Our target is the phosphate-specific transport system accessory protein PhoU, from Alphaproteobacteria: MSEHIVKSYDEQLELINSNLIIMGGLVESQIKNSIKALEDKDTSFAEEIISDDNKIDELEKDINELAYKIIAMRQPLANDLRTVISALSIANDLERMGDHATNIAKRVADVKVNLPDAPTLEIVRMGEDAQKMIKDVLDAFVQRSDKLAMNAWHYDVNIDDTYIGIYRDLLKIMSDDPDSVAGCSHLLSIAKNIERLGDYAQNIAEDIHFIITGSALEKK

We start from this 64-residue minibinder: MSKNKTKAEILAELRQNLREIKIILKHLIKRAKKNPGGIKIFARFIKAVIDLIRRLERQIRELE

The predicted pose of the binder on its target:
Amino acid sequence: MSEHIVKSYDEQLELINSNLIIMGGLVESQIKNSIKALEDKDTSFAEEIISDDNKIDELEKDINELAYKIIAMRQPLANDLRTVISALSIANDLERMGDHATNIAKRVADVKVNLPDAPTLEIVRMGEDAQKMIKDVLDAFVQRSDKLAMNAWHYDVNIDDTYIGIYRDLLKIMSDDPDSVAGCSHLLSIAKNIERLGDYAQNIAEDIHFIITGSALEKK
Amino acid sequence: MSKNKTKAEILAELRQNLREIKIILKHLIKRAKKNPGGIKIFARFIKAVIDLIRRLERQIRELE
Repeated sequence: MSEHIVKSYDEQLELINSNLIIMGGLVESQIKNSIKALEDKDTSFAEEIISDDNKIDELEKDINELAYKIIAMRQPLANDLRTVISALSIANDLERMGDHATNIAKRVADVKVNLPDAPTLEIVRMGEDAQKMIKDVLDAFVQRSDKLAMNAWHYDVNIDDTYIGIYRDLLKIMSDDPDSVAGCSHLLSIAKNIERLGDYAQNIAEDIHFIITGSALEKK
Repeated sequence: MSKNKTKAEILAELRQNLREIKIILKHLIKRAKKNPGGIKIFARFIKAVIDLIRRLERQIRELE
């Protein structure tokens, strides 16, 4: 009776999963494009990234509504509930990562001054490392691979260490040349947004681990 | 074939499911605390899981 009008339980679970996979691909592409815009110093491309349709927000809303219906209107067993709750958390993290990719593009679009070449290349390299981490975390979700998730989880230390080094380099450049402050300030903001991408990818890896094992990660 | 579960088997399954769902609630609360806006963003989901726990607790009491 009510099942003639409402999507089946299995259809709702699958739609959450497929919407997450689509959402992940859109976020991955947005991050890649924002780093490319920085590398090329292409303000026109950066403006295109900023103006893109909010499909990511739409998918997050759809996932949230499906998750709520399952929790409130069904009696899911723990395995399904674990997947649904983790999907909700992953969707929120993906939306935040999309915001950070947009922030990178906004800083690139706002540049009115030359960006110092050497620190820009360091930041692009850190961005490429973050892209690889994000790809690995999304592949871990698709494959349900705890090993791949944990490899990505451990990689965030490398991104954090790279950020600290870039921060110090930019402070030195600004101290030695006050005319560089405007350009270096843009680069500091971009580097911070990339460091945040690593943090969110690490959170997603933790959620994948929780889906697979039923247990939260223990930090040392 | 073996579709008939004893009352004891049903209770054991419900109790195990309840223990695991309480772990899931703790995870959801921890993740809500990591977000800007925190509990407000995830509040309806936390409430829905608490209501699920209460429903399971009632089912267990009714079979005991």

The binder lays two helices across a largely helical face of PhoU. That face has a hydrophobic stretch, formed by I71, L81, I85 and L88, with the aromatic Y68 and F210, a loop from Q75 to L77, and charged residues such as D93, R96 and D207 around it. Every structure and outcome we discuss comes from calculation, and none from experiment. Each design mutates the parent sequence, meaning the best one so far, and is compared with it. All residues I name below position 60 are the binder's, and the rest are the target's.

We begin with N17S and L52F. On the binder's first helix, N17 rests against the target's L77 and hydrogen bonds to the backbone of A78, while L52, on the second helix, touches Q75. The pair comes out behind in the prediction. F52 reaches further, to P76 and L81, but S17 keeps no stable contact. Losing that backbone hydrogen bond may be the cost, though we cannot separate the two mutations.

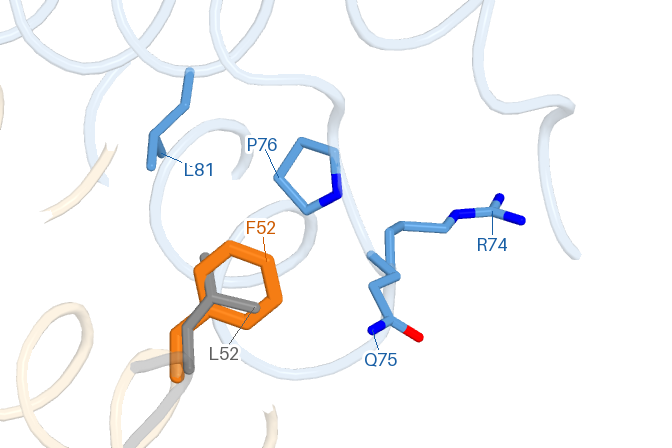
L52F beside the target's Q75, P76 and L81, with the old side chain in gray, the new one in orange and target residues in blue. Only one of the repeated predictions is pictured each time, with dashes for its possible hydrogen bonds; the description keeps to bonds found in a majority of the models.

Now take R31M with R44W. R31, on the first helix, forms salt bridges with the target's D93 and D207. R44, on the second, pairs with E65 and lies against Y68. This design is expected to reduce affinity. M31 settles against I85, S86 and S89, and W44 stays on Y68, but the salt bridges disappear, as does the hydrogen bond from H27 to D207. Giving up polar contacts on both helices at once may be too much.

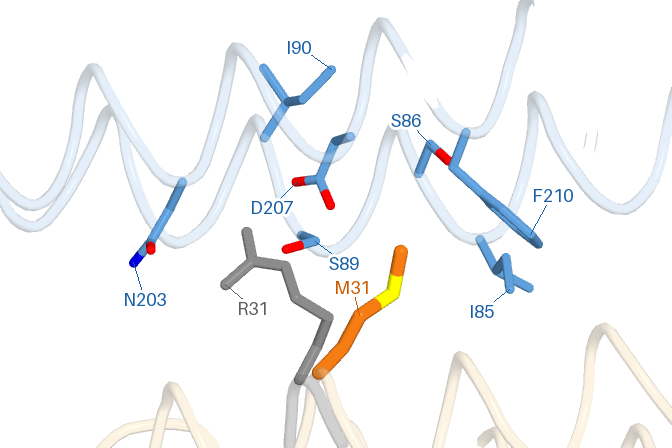
R31M with the target's I85, S86, S89 and D207.

I21A shortens a first-helix side chain that sits against the target's A78 and L81. The result is a predicted loss. Alanine only grazes L81, and the binder's V49 loses hold of that leucine too. A methyl group is probably too small to fill this hydrophobic space.

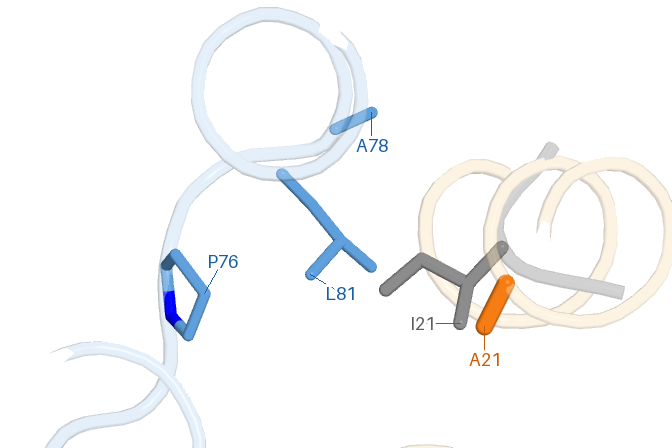
I21A near the target's P76, A78 and L81.

Over on the second helix, I41E replaces an isoleucine that makes only glancing contact with the target's N92 and R96. It comes out ahead in the prediction, so we carry E41 forward in the parent sequence. The glutamate hydrogen bonds to N92 and forms a salt bridge with R96, which also picks up a hydrogen bond from the binder's N35. The likely lesson is that a hydrophobic group was doing little beside these polar residues, whereas a carboxylate complements them.

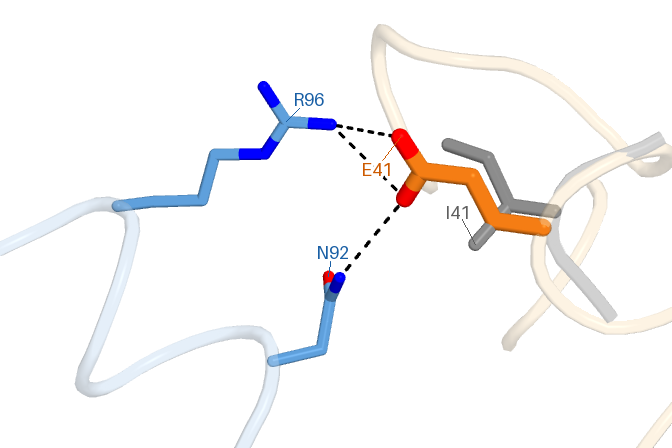
I41E facing the target's N92 and R96.

R31E reverses the charge of the arginine that bridges to the target's D93 and D207. The prediction is essentially unchanged, and we keep R31. Yet the salt bridges are gone, and E31 sits close to the like charges of E206 and D207. The contacts don't explain this tolerance. It does suggest that R44W, or the combination, mattered more in the earlier double mutant than the loss of R31 alone.

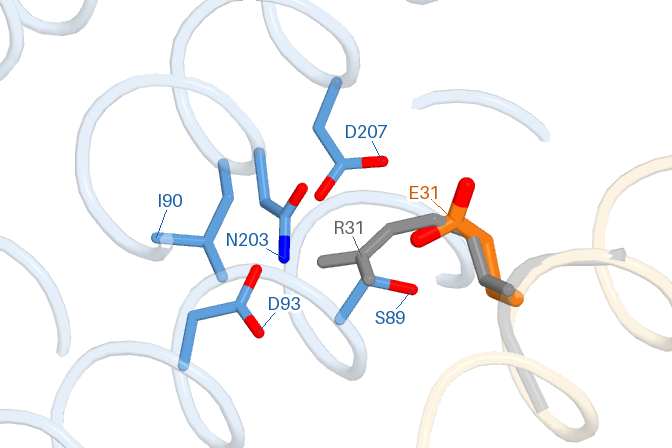
R31E among the target's S89, D93, N203 and D207.

Consider E20I together with F45V. In the current parent sequence, E20 on the first helix touches the target's A78 and pairs with R82, while F45 on the second lies across N64, Y68 and L88. We get a large predicted loss. I20 still touches A78 but cannot form the salt bridge, and V45 reaches only L88. Removing the broad aromatic ring is a plausible cause, although both mutations could contribute.

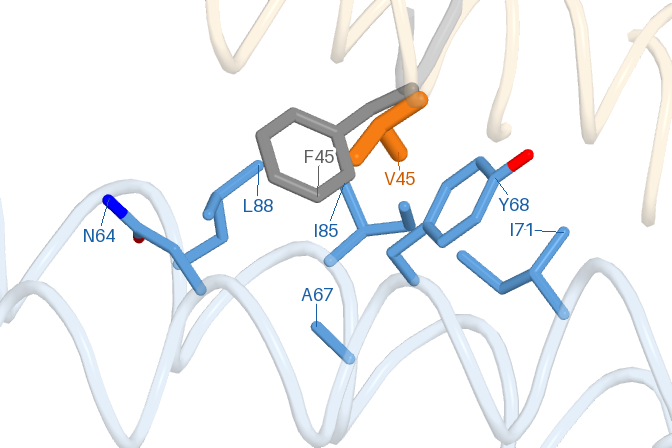
F45V with the target's N64, Y68 and L88.

F45N changes that phenylalanine alone, putting a small polar group where the ring met the target's N64, Y68 and L88. This mutation is expected to reduce affinity. N45 hydrogen bonds to Y68 and still touches L88, but it no longer reaches N64. Apparently a new hydrogen bond does not repay the lost aromatic packing.

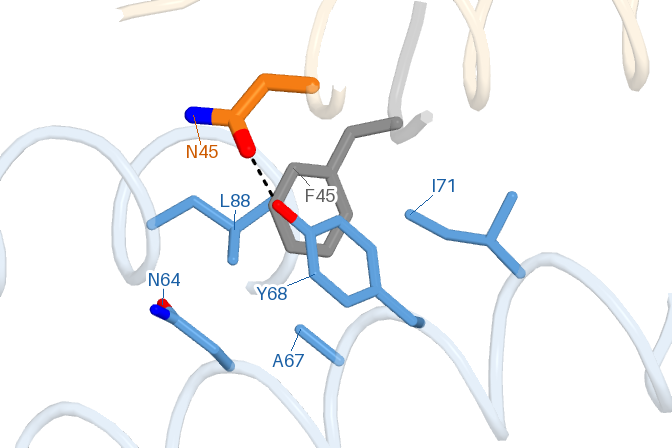
N45 in place of F45, near the target's N64, Y68 and L88.

In the loop between the binder's helices, P36A replaces a proline that just brushes the target's R96 and Y200. The design comes out level in the prediction and is not kept. Alanine is equally remote from both residues, and the hydrogen bond from N35 to R96 drops out. This position seems to contribute little directly.

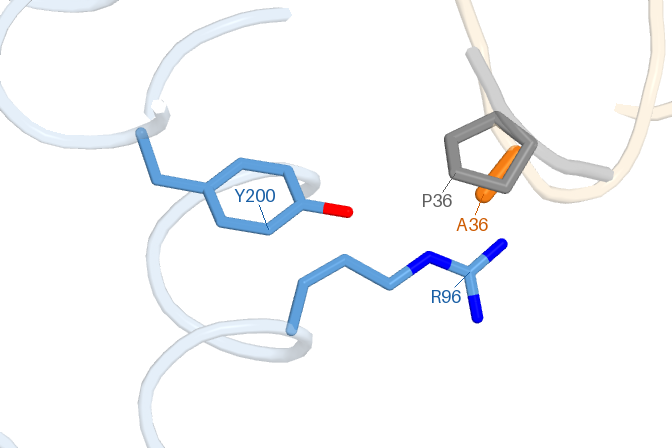
P36A near the target's R96 and Y200.

Next door, N35H changes the loop asparagine that hydrogen bonds to the target's R96. There is no real predicted gain or loss, so N35 stays. The histidine lies against Y200 instead. Perhaps one modest contact substitutes for another, or neither matters much.

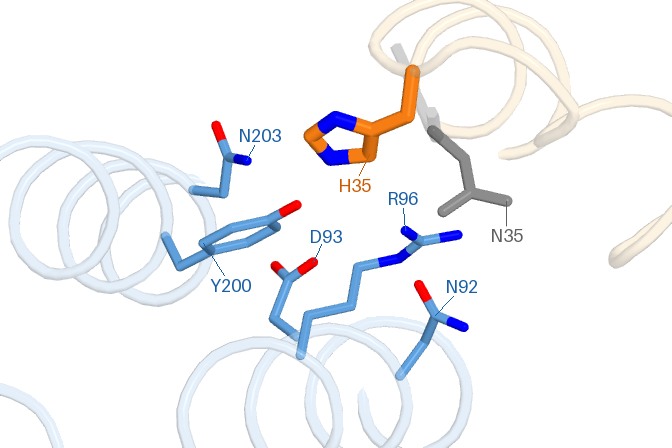
N35H with the target's R96 and Y200.

I24T takes us to the middle of the first helix, where isoleucine contacts the target's A78, L81, R82, I85 and F210. Predicted affinity holds about steady, and the parent sequence stands. T24 keeps L81, I85 and F210, while the binder's loop finds new hydrogen bonds, from N35 to N92 and D93 and from the P36 backbone to R96. Threonine branches at the beta carbon as isoleucine does, which may preserve the packing that counts.

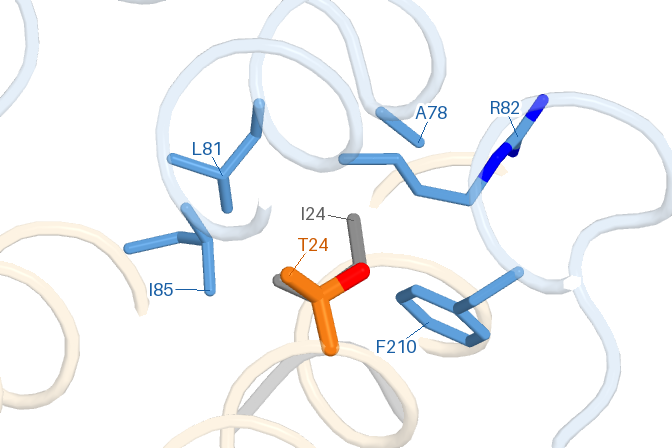
I24T surrounded by the target's A78, L81, R82, I85 and F210.

Now we combine H27Y and R55N. H27, on the first helix, hydrogen bonds to the target's D207 and rests on F210. R55, on the second, scarcely meets I71 and A72. Together they are expected to enhance affinity, and both join E41 in the parent sequence. Y27 hydrogen bonds to the side chain and backbone of D207, and packs against A216 as well as F210. N55 hydrogen bonds to Q75, while the binder's Q59 lets go of it. The longer aromatic side chain and the compact amide both look well matched, but we cannot say which supplies the gain.

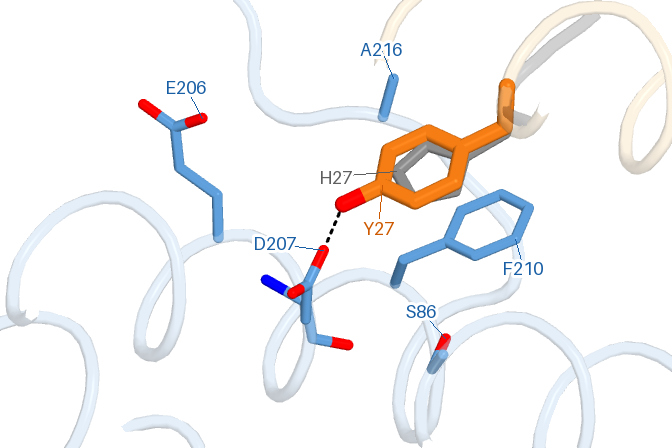
H27Y beside the target's D207, F210 and A216.

In R31Q with F42M, we replace the arginine that pairs with the target's D93 and D207 and now touches N203, along with a second-helix phenylalanine that lies on N92. The prediction barely moves, and neither mutation is kept. Q31 hydrogen bonds to D207, M42 only skims L88 and N92, and N35 gains contacts with N92 and R96. Again, a positive charge at position 31 appears dispensable.

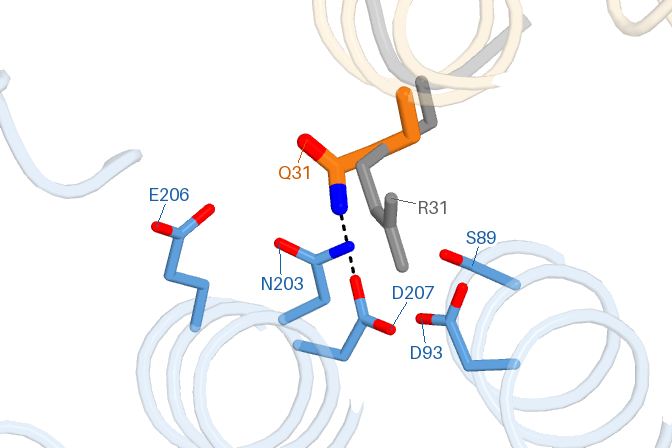
R31Q with the target's D93, N203 and D207.

I24M and K34R both lie on the first helix. I24 fits among the target's A78, L81, R82, I85 and F210, while K34 hydrogen bonds to N203 and pairs with E206. Here we see a predicted loss. M24 no longer touches I85, and V49 slips off L81. R34 keeps the lysine's partners but comes near the target's positive K219. Either the flexible methionine or that charge repulsion could be responsible.

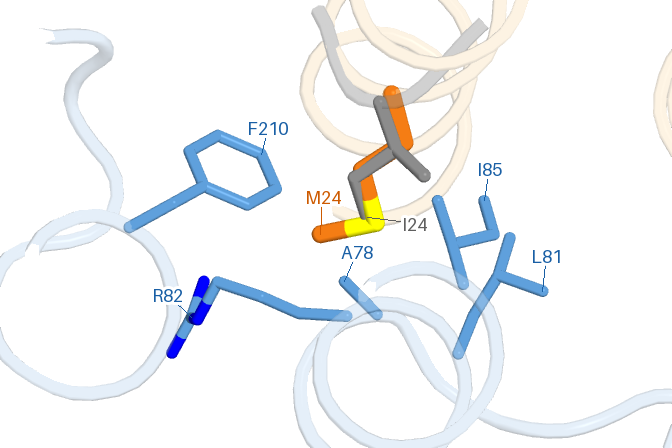
I24M among the target's A78, L81, R82, I85 and F210.

E20Q removes the charge from a glutamate that, in this parent sequence, simply touches the target's A78. It comes out about even in the prediction, so E20 remains. Glutamine keeps that contact and hydrogen bonds to R82. The charge therefore seems unnecessary, which points toward F45V as a source of the earlier large predicted loss, though E20I was never tried alone.

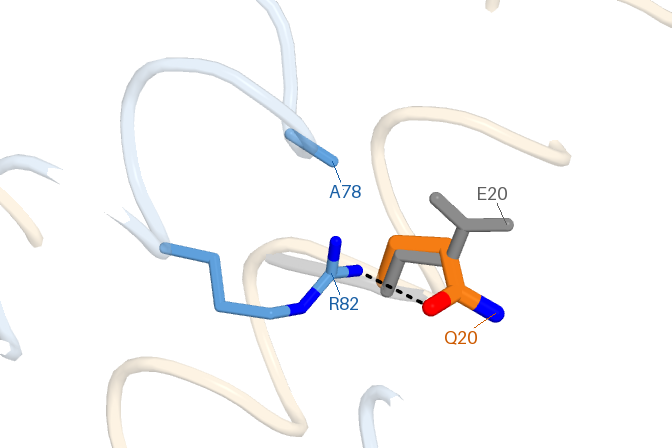
E20Q next to the target's A78 and R82.

With F45S, a serine takes the place of the ring spanning the target's N64, Y68 and L88. The design falls behind in the prediction. S45 makes only faint contact with Y68, I71 and L88, and small contact gains elsewhere do not rescue it. As with valine and asparagine, the side chain is probably too small to cover this surface.

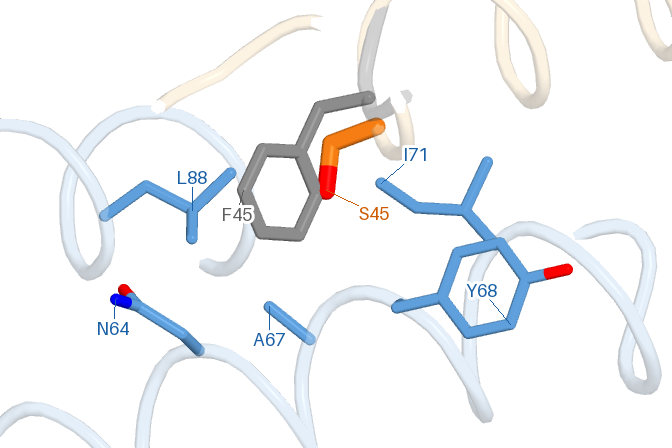
F45S with the target's N64, Y68, I71 and L88.

I21F and I24M change both first-helix isoleucines that meet the target's A78 and L81, with I24 also reaching R82, I85 and F210. This combination is expected to reduce affinity. F21 adds a contact with L77, and M24 keeps all the isoleucine's partners. However, N17 loses both L77 and its hydrogen bond to the A78 backbone, and V49 loses L81. The new side chains may crowd their neighbors out of position, though neither mutation is tested alone.

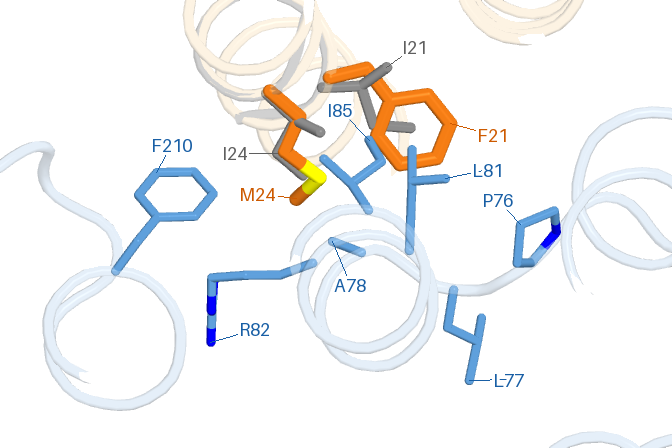
I21F and I24M against the target's L77, A78, L81, I85 and F210.

The best design overall carries H27Y, I41E and R55N. It comes out ahead of the starting sequence in the prediction, and its interface is modelled with confidence: MSKNKTKAEILAELRQNLREIKIILKYLIKRAKKNPGGIKEFARFIKAVIDLIRNLERQIRELE

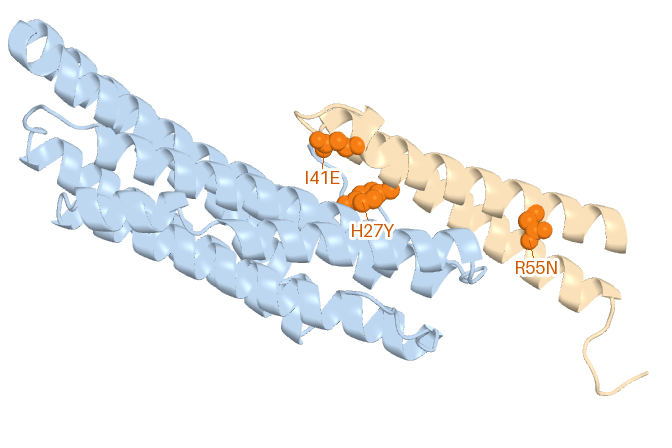
The final complex, with the target in pale blue, the binder in pale orange and the side chains that differ from the start as orange spheres.

So what does this target want from a binder? The predictions favor well-fitted hydrophobic packing with complementary polar groups around it. Position 45 is best served by a large ring across the target's N64, Y68 and L88. Position 21 favors isoleucine against A78 and L81, and position 24 a beta-branched side chain against L81, I85 and F210. Around these, the predictions favor an acid at 41 facing R96 and, as a pair, tyrosine at 27 against D207 and F210 with asparagine at 55 beside Q75.

N17 and R44 are sensible to keep, though each was changed only alongside another residue. Positions 20, 31, 35 and 36 tolerate at least some substitutions. The predictions argue against shrinking F45 or I21 and, less firmly, against methionine at 24, which appears only in paired mutations. They also caution against disturbing the packing around the target's L81, since every design that loses the V49 contact there comes out behind.